Target, a snake toxin/toxin-like domain-containing protein from the common carp, *Cyprinus carpio*: MGTLSNLLFLLLTVHSVNALKCYVCGSATTNQECNKSEQDCQAPLDTCMTTVGTLGGFTAISKTCSNSKLCTSAAAIASVDNNGNGVQVIIK
Starting binder, a nanobody: QVQLQESGGGLVQAGGSLRLSCAASGSISSDYALGWYRQAPGKQRELVAVIYRGKTYYADSVKGRFTISRDNAKNTVYLQMDSLRPEDTAVYYCNARSLVDIRKNYWGQGTQVTVSS

Modelled complex:
Amino acid sequence: MGTLSNLLFLLLTVHSVNALKCYVCGSATTNQECNKSEQDCQAPLDTCMTTVGTLGGFTAISKTCSNSKLCTSAAAIASVDNNGNGVQVIIK
Amino acid sequence: QVQLQESGGGLVQAGGSLRLSCAASGSISSDYALGWYRQAPGKQRELVAVIYRGKTYYADSVKGRFTISRDNAKNTVYLQMDSLRPEDTAVYYCNARSLVDIRKNYWGQGTQVTVSS
């Protein structure tokens, strides 16, 4: 455990300090319930993704750390019909 | 992956009853919304009923006549259809989807329900 090992550990922790913060919840019915826990996103995750599903008046919300490519792919297949039923992806 | 198979459709006179079943193969967690849709000739597919986390929703056109239920042990969803009307004639589709994972959206092949006057 030399001086070089401690320096490398410090450099790795400094990179973590600049991580994006996102809410993380697997499934919740409201934003208040979903917004109870934040996490620092591990590189290379640089985007907060929110998924909102609505069906027959039911709503479920998920939030997670993500990246722009995954969010774009999910948004491309997301759809909501004329009655408001479907899944939306919100990128922040 | 999830595969869905509907059964129980057929021809019935107005005022009659049918019970549709949807047997699922594969893993369906409690986070799935399970539902029935229908599509009459020349119309768009419409939501009929949903069961999600123990709660139910019905389209106005079927409230009081149709009942959705789930048997977790049999991995099966039912639609009890009472007081059937000719306008209920359609292909009925079973659906299992996640409201938070857009890629988890599974459909059956459909079962025909025909209500004669």

Let's begin with the ground rules. The poses are computed, and the effect of each sequence change is inferred from how a structure prediction model judges the interface; nothing here has been measured. Residues are numbered sequentially along each chain as shown.

Now the site. The nanobody sits over a largely nonpolar patch of the target. At its centre is a strand segment carrying the target's Leu55, Phe58, Ala60 and Ile61. To one side are Ile77, at the end of a helix, Ala78 just after it, and Val87 on a neighbouring strand.

Two parts of the binder do most of the work. From CDR2, Val50, Tyr52, Lys55 and Tyr57 gather around Phe58. From CDR3, Arg97 and Leu99 reach Leu55, Val100 covers Ala60 to Ser62, and Ile102 sits against Ile77, Ala78 and Val87. Leu99 also makes a backbone-to-backbone hydrogen bond with Gly53. Framework residue Leu47 adds a contact with Leu55.

Each variant changes the running best, which at the outset is the starting design. Try to guess each outcome from the heading.

## Variant 1: Y52I

Replacing CDR2 Tyr52 with isoleucine is predicted to destabilize the complex severely, so the starting design remains the running best. Tyr52 lies against the target's Phe58. With Ile52, the model no longer settles on a trustworthy arrangement, so there are no new contacts to interpret. A likely reason is the loss of an aromatic partner for Phe58.

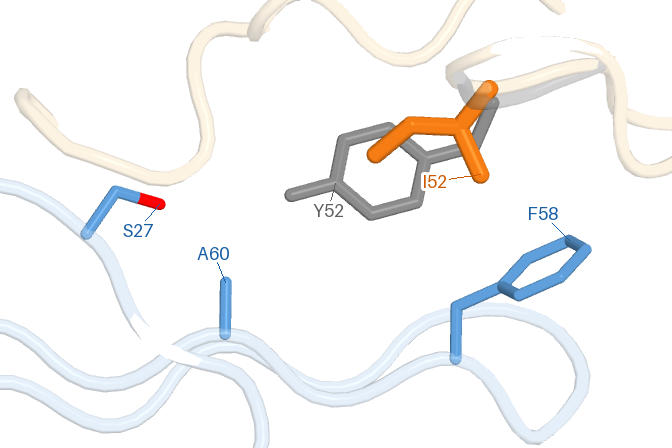
Y52I laid onto the earlier design's pose, near the target's Ser27, Phe58 and Ala60; the old side chain is gray, the new one orange and the target's residues blue. Each close-up shows one of several predicted models, with close polar atoms joined by dashes; only those that persist from model to model count as bonds in the text.

## Variant 2: Y52W, D101S

This pair, one replacement in CDR2 and one in CDR3, outperforms the start in silico. Both are carried forward. Tyr52 touched only Phe58, whereas Trp52 reaches Thr29, Phe58 and Ala60. Asp101 had no lasting contact, and Ser101 merely grazes Thr51 and Val87. Nearby, the binder's Arg53 gains a hydrogen bond to Ser27. Tryptophan's larger aromatic surface probably helps, but the two replacements came together, so the credit can't be divided.

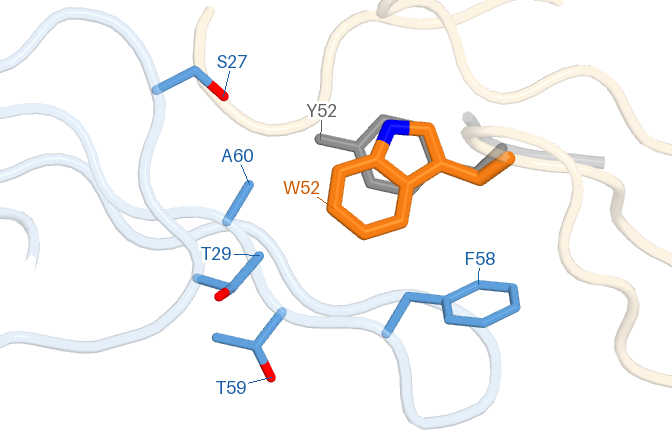
Y52W beside the target's Ser27, Thr29, Phe58, Thr59 and Ala60.

## Variant 3: Y57L, V100H

Here one replacement falls in CDR2 and the other in CDR3, and together they are expected to hurt. The running best keeps Tyr57 and Val100. Leu57 still covers Gly56 and Phe58, and adds Gly57. His100 keeps Val100's contacts with Ala60, Ile61 and Ser62, and gains a hydrogen bond to Ser27. Elsewhere, though, the binder's Leu47 loses Leu55, Leu99 loses its packing on Gly53, and Ile102 loses Ala74. One possible reason is that a polar histidine suits this mostly nonpolar patch less well than valine, though Y57L may share the blame.

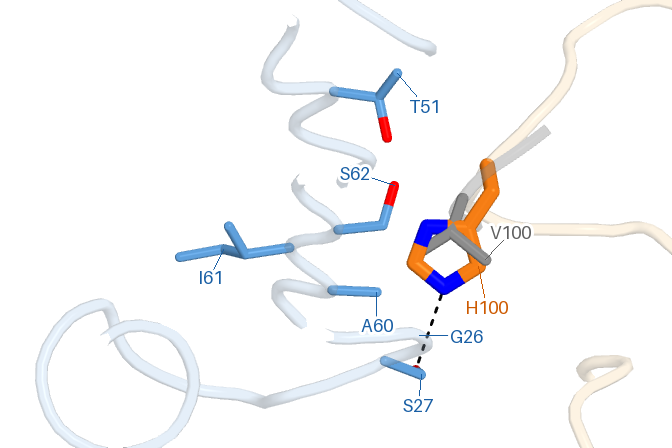
V100H beside the target's Gly26, Ser27, Thr51, Ala60, Ile61 and Ser62.

## Variant 4: R97Y

Swapping CDR3 Arg97 for tyrosine underperforms in silico by a wide margin, and arginine stays. Arg97 rests against the target's Leu55; with Tyr97, the model gives no dependable pose. That single contact hardly accounts for so large a drop. Losing the positive charge may matter, but the contacts don't show how.

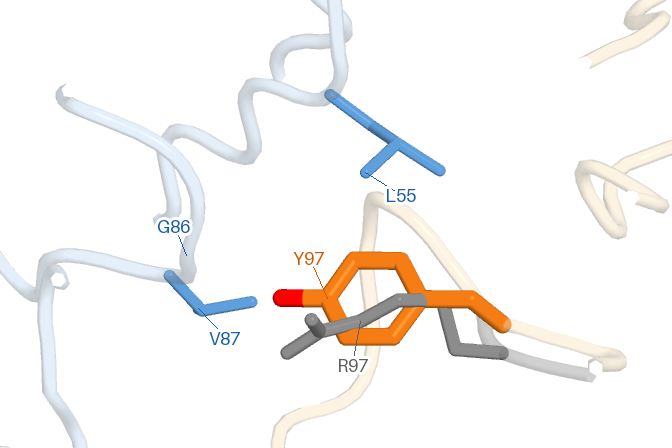
R97Y beside the target's Leu55, Gly86 and Val87.

## Variant 5: I102P

Proline in place of CDR3 Ile102 is predicted to stabilize the complex, and it joins the running best. This isn't a story of more packing. Ile102 touched Ala74, Ile77, Ala78, Val87 and Val89, while Pro102 keeps only Ile77, Ala78 and Val87. What appears is a hydrogen bond from the neighbouring Arg103 to the target's Ser73. That new polar contact may compensate for the smaller nonpolar footprint.

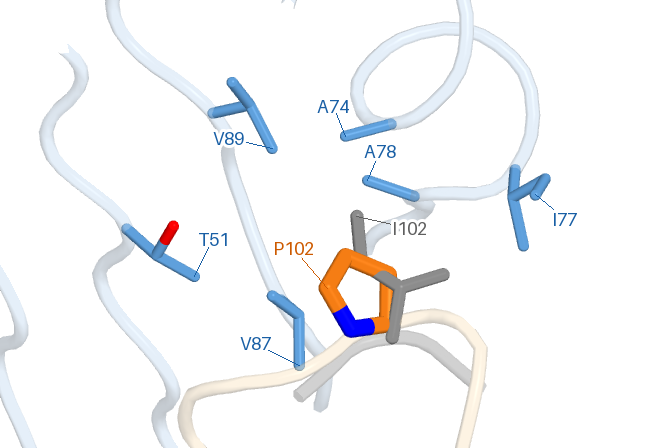
I102P beside the target's Thr51, Ala74, Ile77, Ala78, Val87 and Val89.

## Variant 6: W52L, K55S

Two CDR2 replacements are made at once, and the pair is expected to hurt. Trp52 and Lys55 stay. Leu52 holds on to Phe58 but gives up Ala60, and Ser55 still touches Phe58. Leu99 picks up a contact with Phe58, yet Tyr57 loses its own, and the hydrogen bond from Arg53 to Ser27 disappears. Leucine offers no aromatic ring to Phe58, which may explain part of the loss, but the two changes can't be separated.

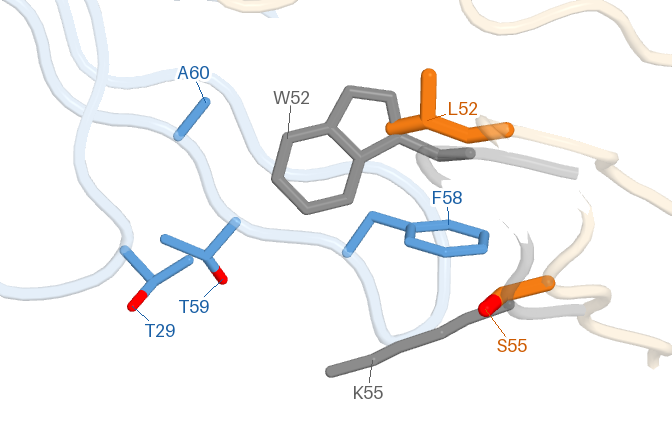
W52L and K55S beside the target's Thr29, Phe58, Thr59 and Ala60.

## Variant 7: Y32N, K55R

With one replacement in CDR1 and one in CDR2, this variant performs about the same in silico, and the running best is left unchanged. Neither Tyr32 nor Asn32 makes a lasting contact with the target. Arg55 covers Phe58 just as Lys55 did. Both residues at position 55 are long and positively charged, so a neutral result there is reasonable.

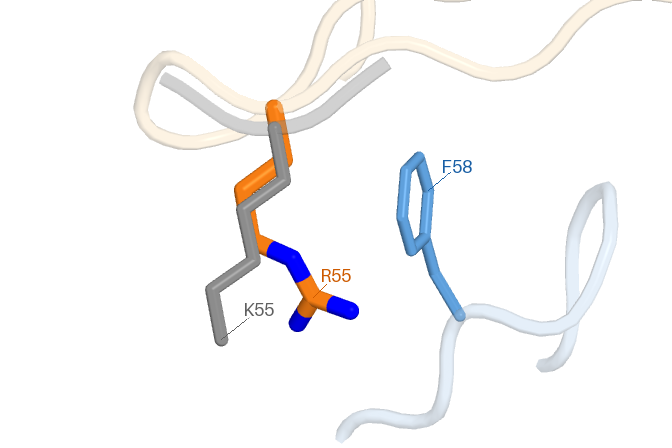
K55R beside the target's Phe58.

## Variant 8: K55R

Now the same CDR2 replacement stands alone. Once more, no real change is predicted, and lysine is retained. Arg55 takes over the contact with Phe58. The conserved positive charge is again the simplest explanation.

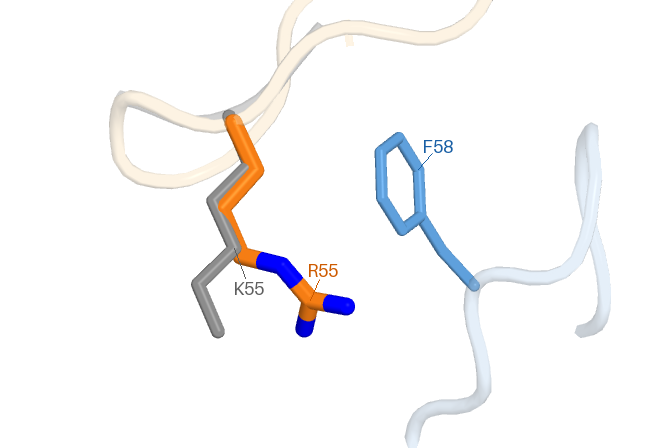
K55R, as a single replacement, beside the target's Phe58.

## Variant 9: L99I, S101Y

These two CDR3 replacements are predicted to destabilize the complex, so neither is kept. Ile99 still packs on Gly53, Leu55 and Ala60, and adds Thr54, but the backbone hydrogen bond to Gly53 is no longer seen. Tyr101 looks productive by itself: its side chain hydrogen-bonds to Ser62 and to the backbone of Gly26. Meanwhile, the hydrogen bonds from Arg53 to Ser27 and from Arg103 to Ser73 vanish, as does Pro102's contact with Ala78. Perhaps the new polar contacts don't make up for those lost, but the contacts can't say which replacement is responsible.

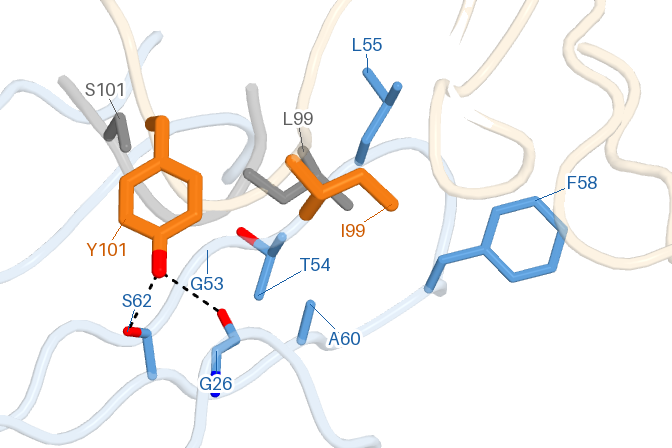
L99I and S101Y beside the target's Gly26, Gly53, Thr54, Leu55, Phe58, Ala60 and Ser62.

## Variant 10: V100A

Trimming CDR3 Val100 to alanine underperforms in silico, and valine stays. Val100 packs against Ala60, Ile61 and Ser62, while Ala100 only brushes Thr51 and Ser62. Pro102 gains Val89, evidently not enough to compensate. The likely reason is size: alanine is too small to fill valine's place.

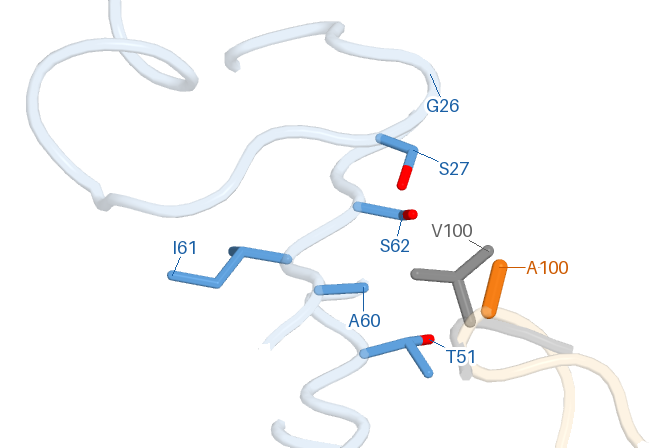
V100A beside the target's Gly26, Ser27, Thr51, Ala60, Ile61 and Ser62.

## Variant 11: K55Y, P102W

This variant puts an aromatic residue into CDR2 and another into CDR3. The pair is predicted to destabilize the complex severely, and both originals remain. Lys55 had covered Phe58, and Pro102 had covered Ile77, Ala78 and Val87; with Tyr55 and Trp102, no reliable pose emerges. Tryptophan may be too bulky for the space proline occupies, though losing the charge at position 55 could matter as well.

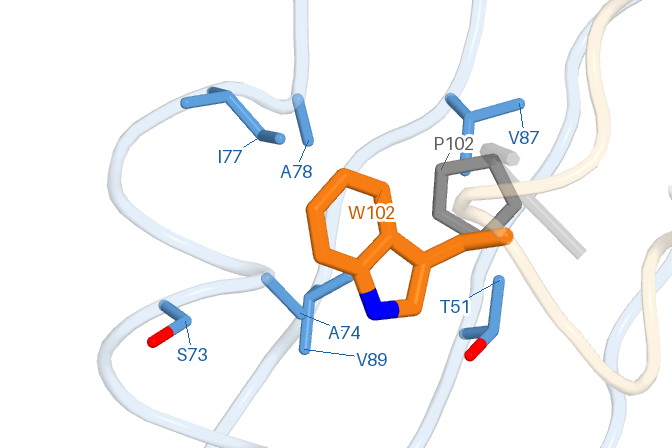
P102W beside the target's Thr51, Ser73, Ala74, Ile77, Ala78, Val87 and Val89.

## Variant 12: R103Y

Tyrosine for CDR3 Arg103 is expected to help, and it becomes part of the running best. Arg103 had a hydrogen bond to Ser73 and a contact with Ile77. Tyr103 trades that bond for one from its side chain to the backbone of Ala74, and packs on both Ala74 and Ile77. Val100 also gains Ser27. Tyrosine probably suits this spot because it combines a nonpolar ring with a hydroxyl group.

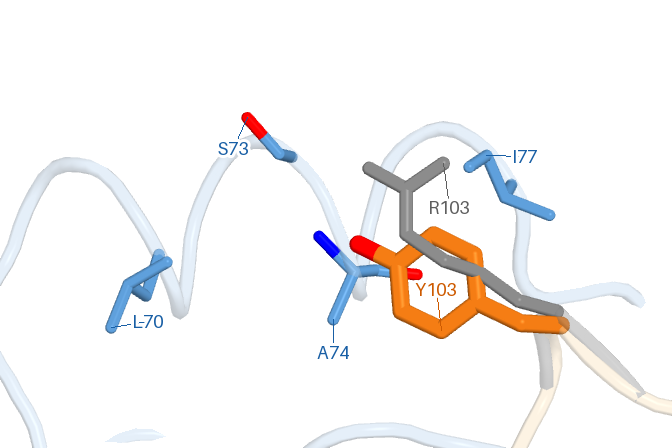
R103Y beside the target's Leu70, Ser73, Ala74 and Ile77.

## Variant 13: K55R, K104F

One replacement is in CDR2 and the other near the end of CDR3. The prediction is essentially level with the running best, which keeps both lysines. Arg55 again covers Phe58, and position 104 has no lasting contact with either side chain. Arg97 loses its contact with Leu55 without a visible penalty, so that contact alone doesn't seem decisive.

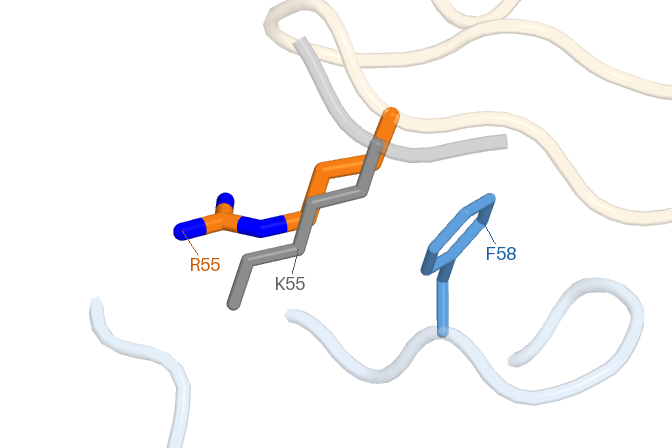
K55R, from the variant that also carries K104F, beside the target's Phe58.

## Variant 14: S101I

Putting isoleucine at CDR3 position 101 is predicted to destabilize the complex, and serine stays. Ser101 only grazed Thr51 and Val87; Ile101 has no lasting contact at all. Around it, Leu99 loses its packing on Gly53, Val100 loses Ser27 and Pro102 loses Ala74. A nonpolar side chain with no partner on the target probably offers little here.

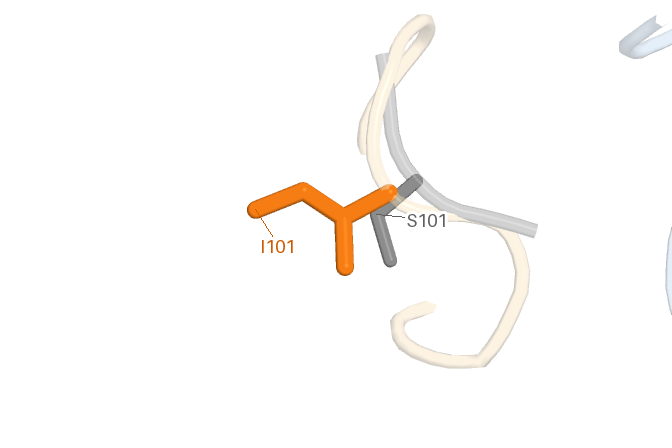
S101I, with no target residue close enough to be drawn.

## Variant 15: K55I

Isoleucine for CDR2 Lys55 underperforms drastically in silico, so lysine holds its place. Lys55 lies against Phe58; with Ile55, the model can't place the binder with any confidence. Isoleucine is nonpolar, as is much of the site, yet it lacks the positive charge shared by lysine and arginine. That charge, next to an aromatic ring, is the likeliest difference.

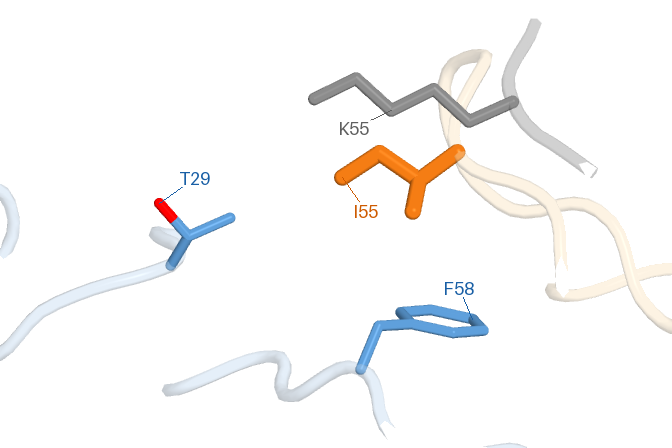
K55I beside the target's Thr29 and Phe58.

## Variant 16: K55D, T56R

These neighbouring CDR2 replacements are together expected to hurt badly, and neither is adopted. Asp55 still touches Phe58, and Arg56 grazes it much as Thr56 did. Farther away, Pro102 loses Ala74, Ile77 and Ala78, while Tyr103 gains Val87. Reversing the charge at position 55 is a plausible cause, though T56R was never tried separately.

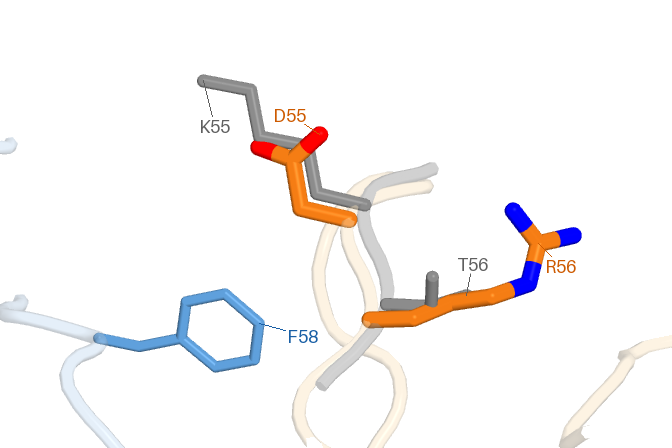
K55D and T56R beside the target's Phe58.

## Where the design ends up

The overall best is the variant 12 design, which differs from the start by Y52W, D101S, I102P and R103Y. It is predicted to be far better than the starting design, and the model is confident of its interface.

Final binder: QVQLQESGGGLVQAGGSLRLSCAASGSISSDYALGWYRQAPGKQRELVAVIWRGKTYYADSVKGRFTISRDNAKNTVYLQMDSLRPEDTAVYYCNARSLVSPYKNYWGQGTQVTVSS

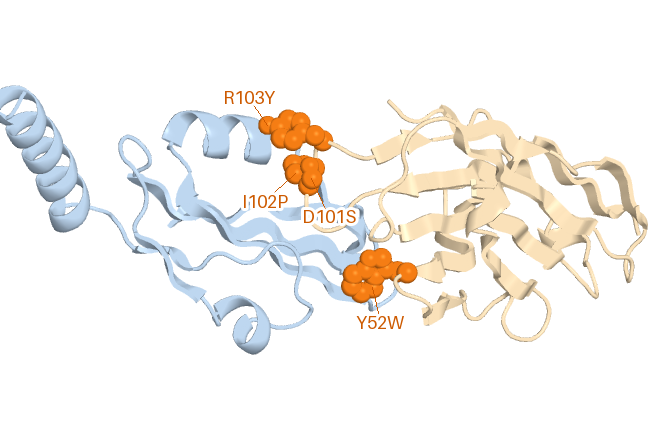
The whole final complex, with the target pale blue, the binder pale orange and the side chains that differ from the start shown as orange spheres.

## What this target wants from a binder

The predictions favor a CDR2 built around the target's Phe58. Position 52 seems to want a large aromatic side chain: isoleucine alone fails badly, and leucine does poorly alongside K55S. Tryptophan is the best seen, although it arrived with D101S. Position 55 wants a positive charge. Lysine and arginine are interchangeable, isoleucine alone is severely damaging, and serine, tyrosine and aspartate all appear in losing pairs. Keep Tyr57 too, with less certainty, since its only replacement came with V100H.

In CDR3, keep Arg97, even though its contact with Leu55 doesn't explain its importance. Leu99 links Gly53, Leu55 and Ala60, but its only test was paired with S101Y. Position 100 favors valine, with alanine too small and histidine doubtful. At 101, serine is preferred to isoleucine; its advantage over aspartate was never isolated. Proline is favored at 102, where tryptophan is a risk, and tyrosine at 103, where it meets Ala74 and Ile77.

So the predictions favor aromatic and positively charged side chains around Phe58, and compact nonpolar ones along Ala60 to Ser62 and beside Ile77. They also warn against judging a replacement by its own contacts alone, because several losing variants kept or gained contacts at the changed position while losing them elsewhere.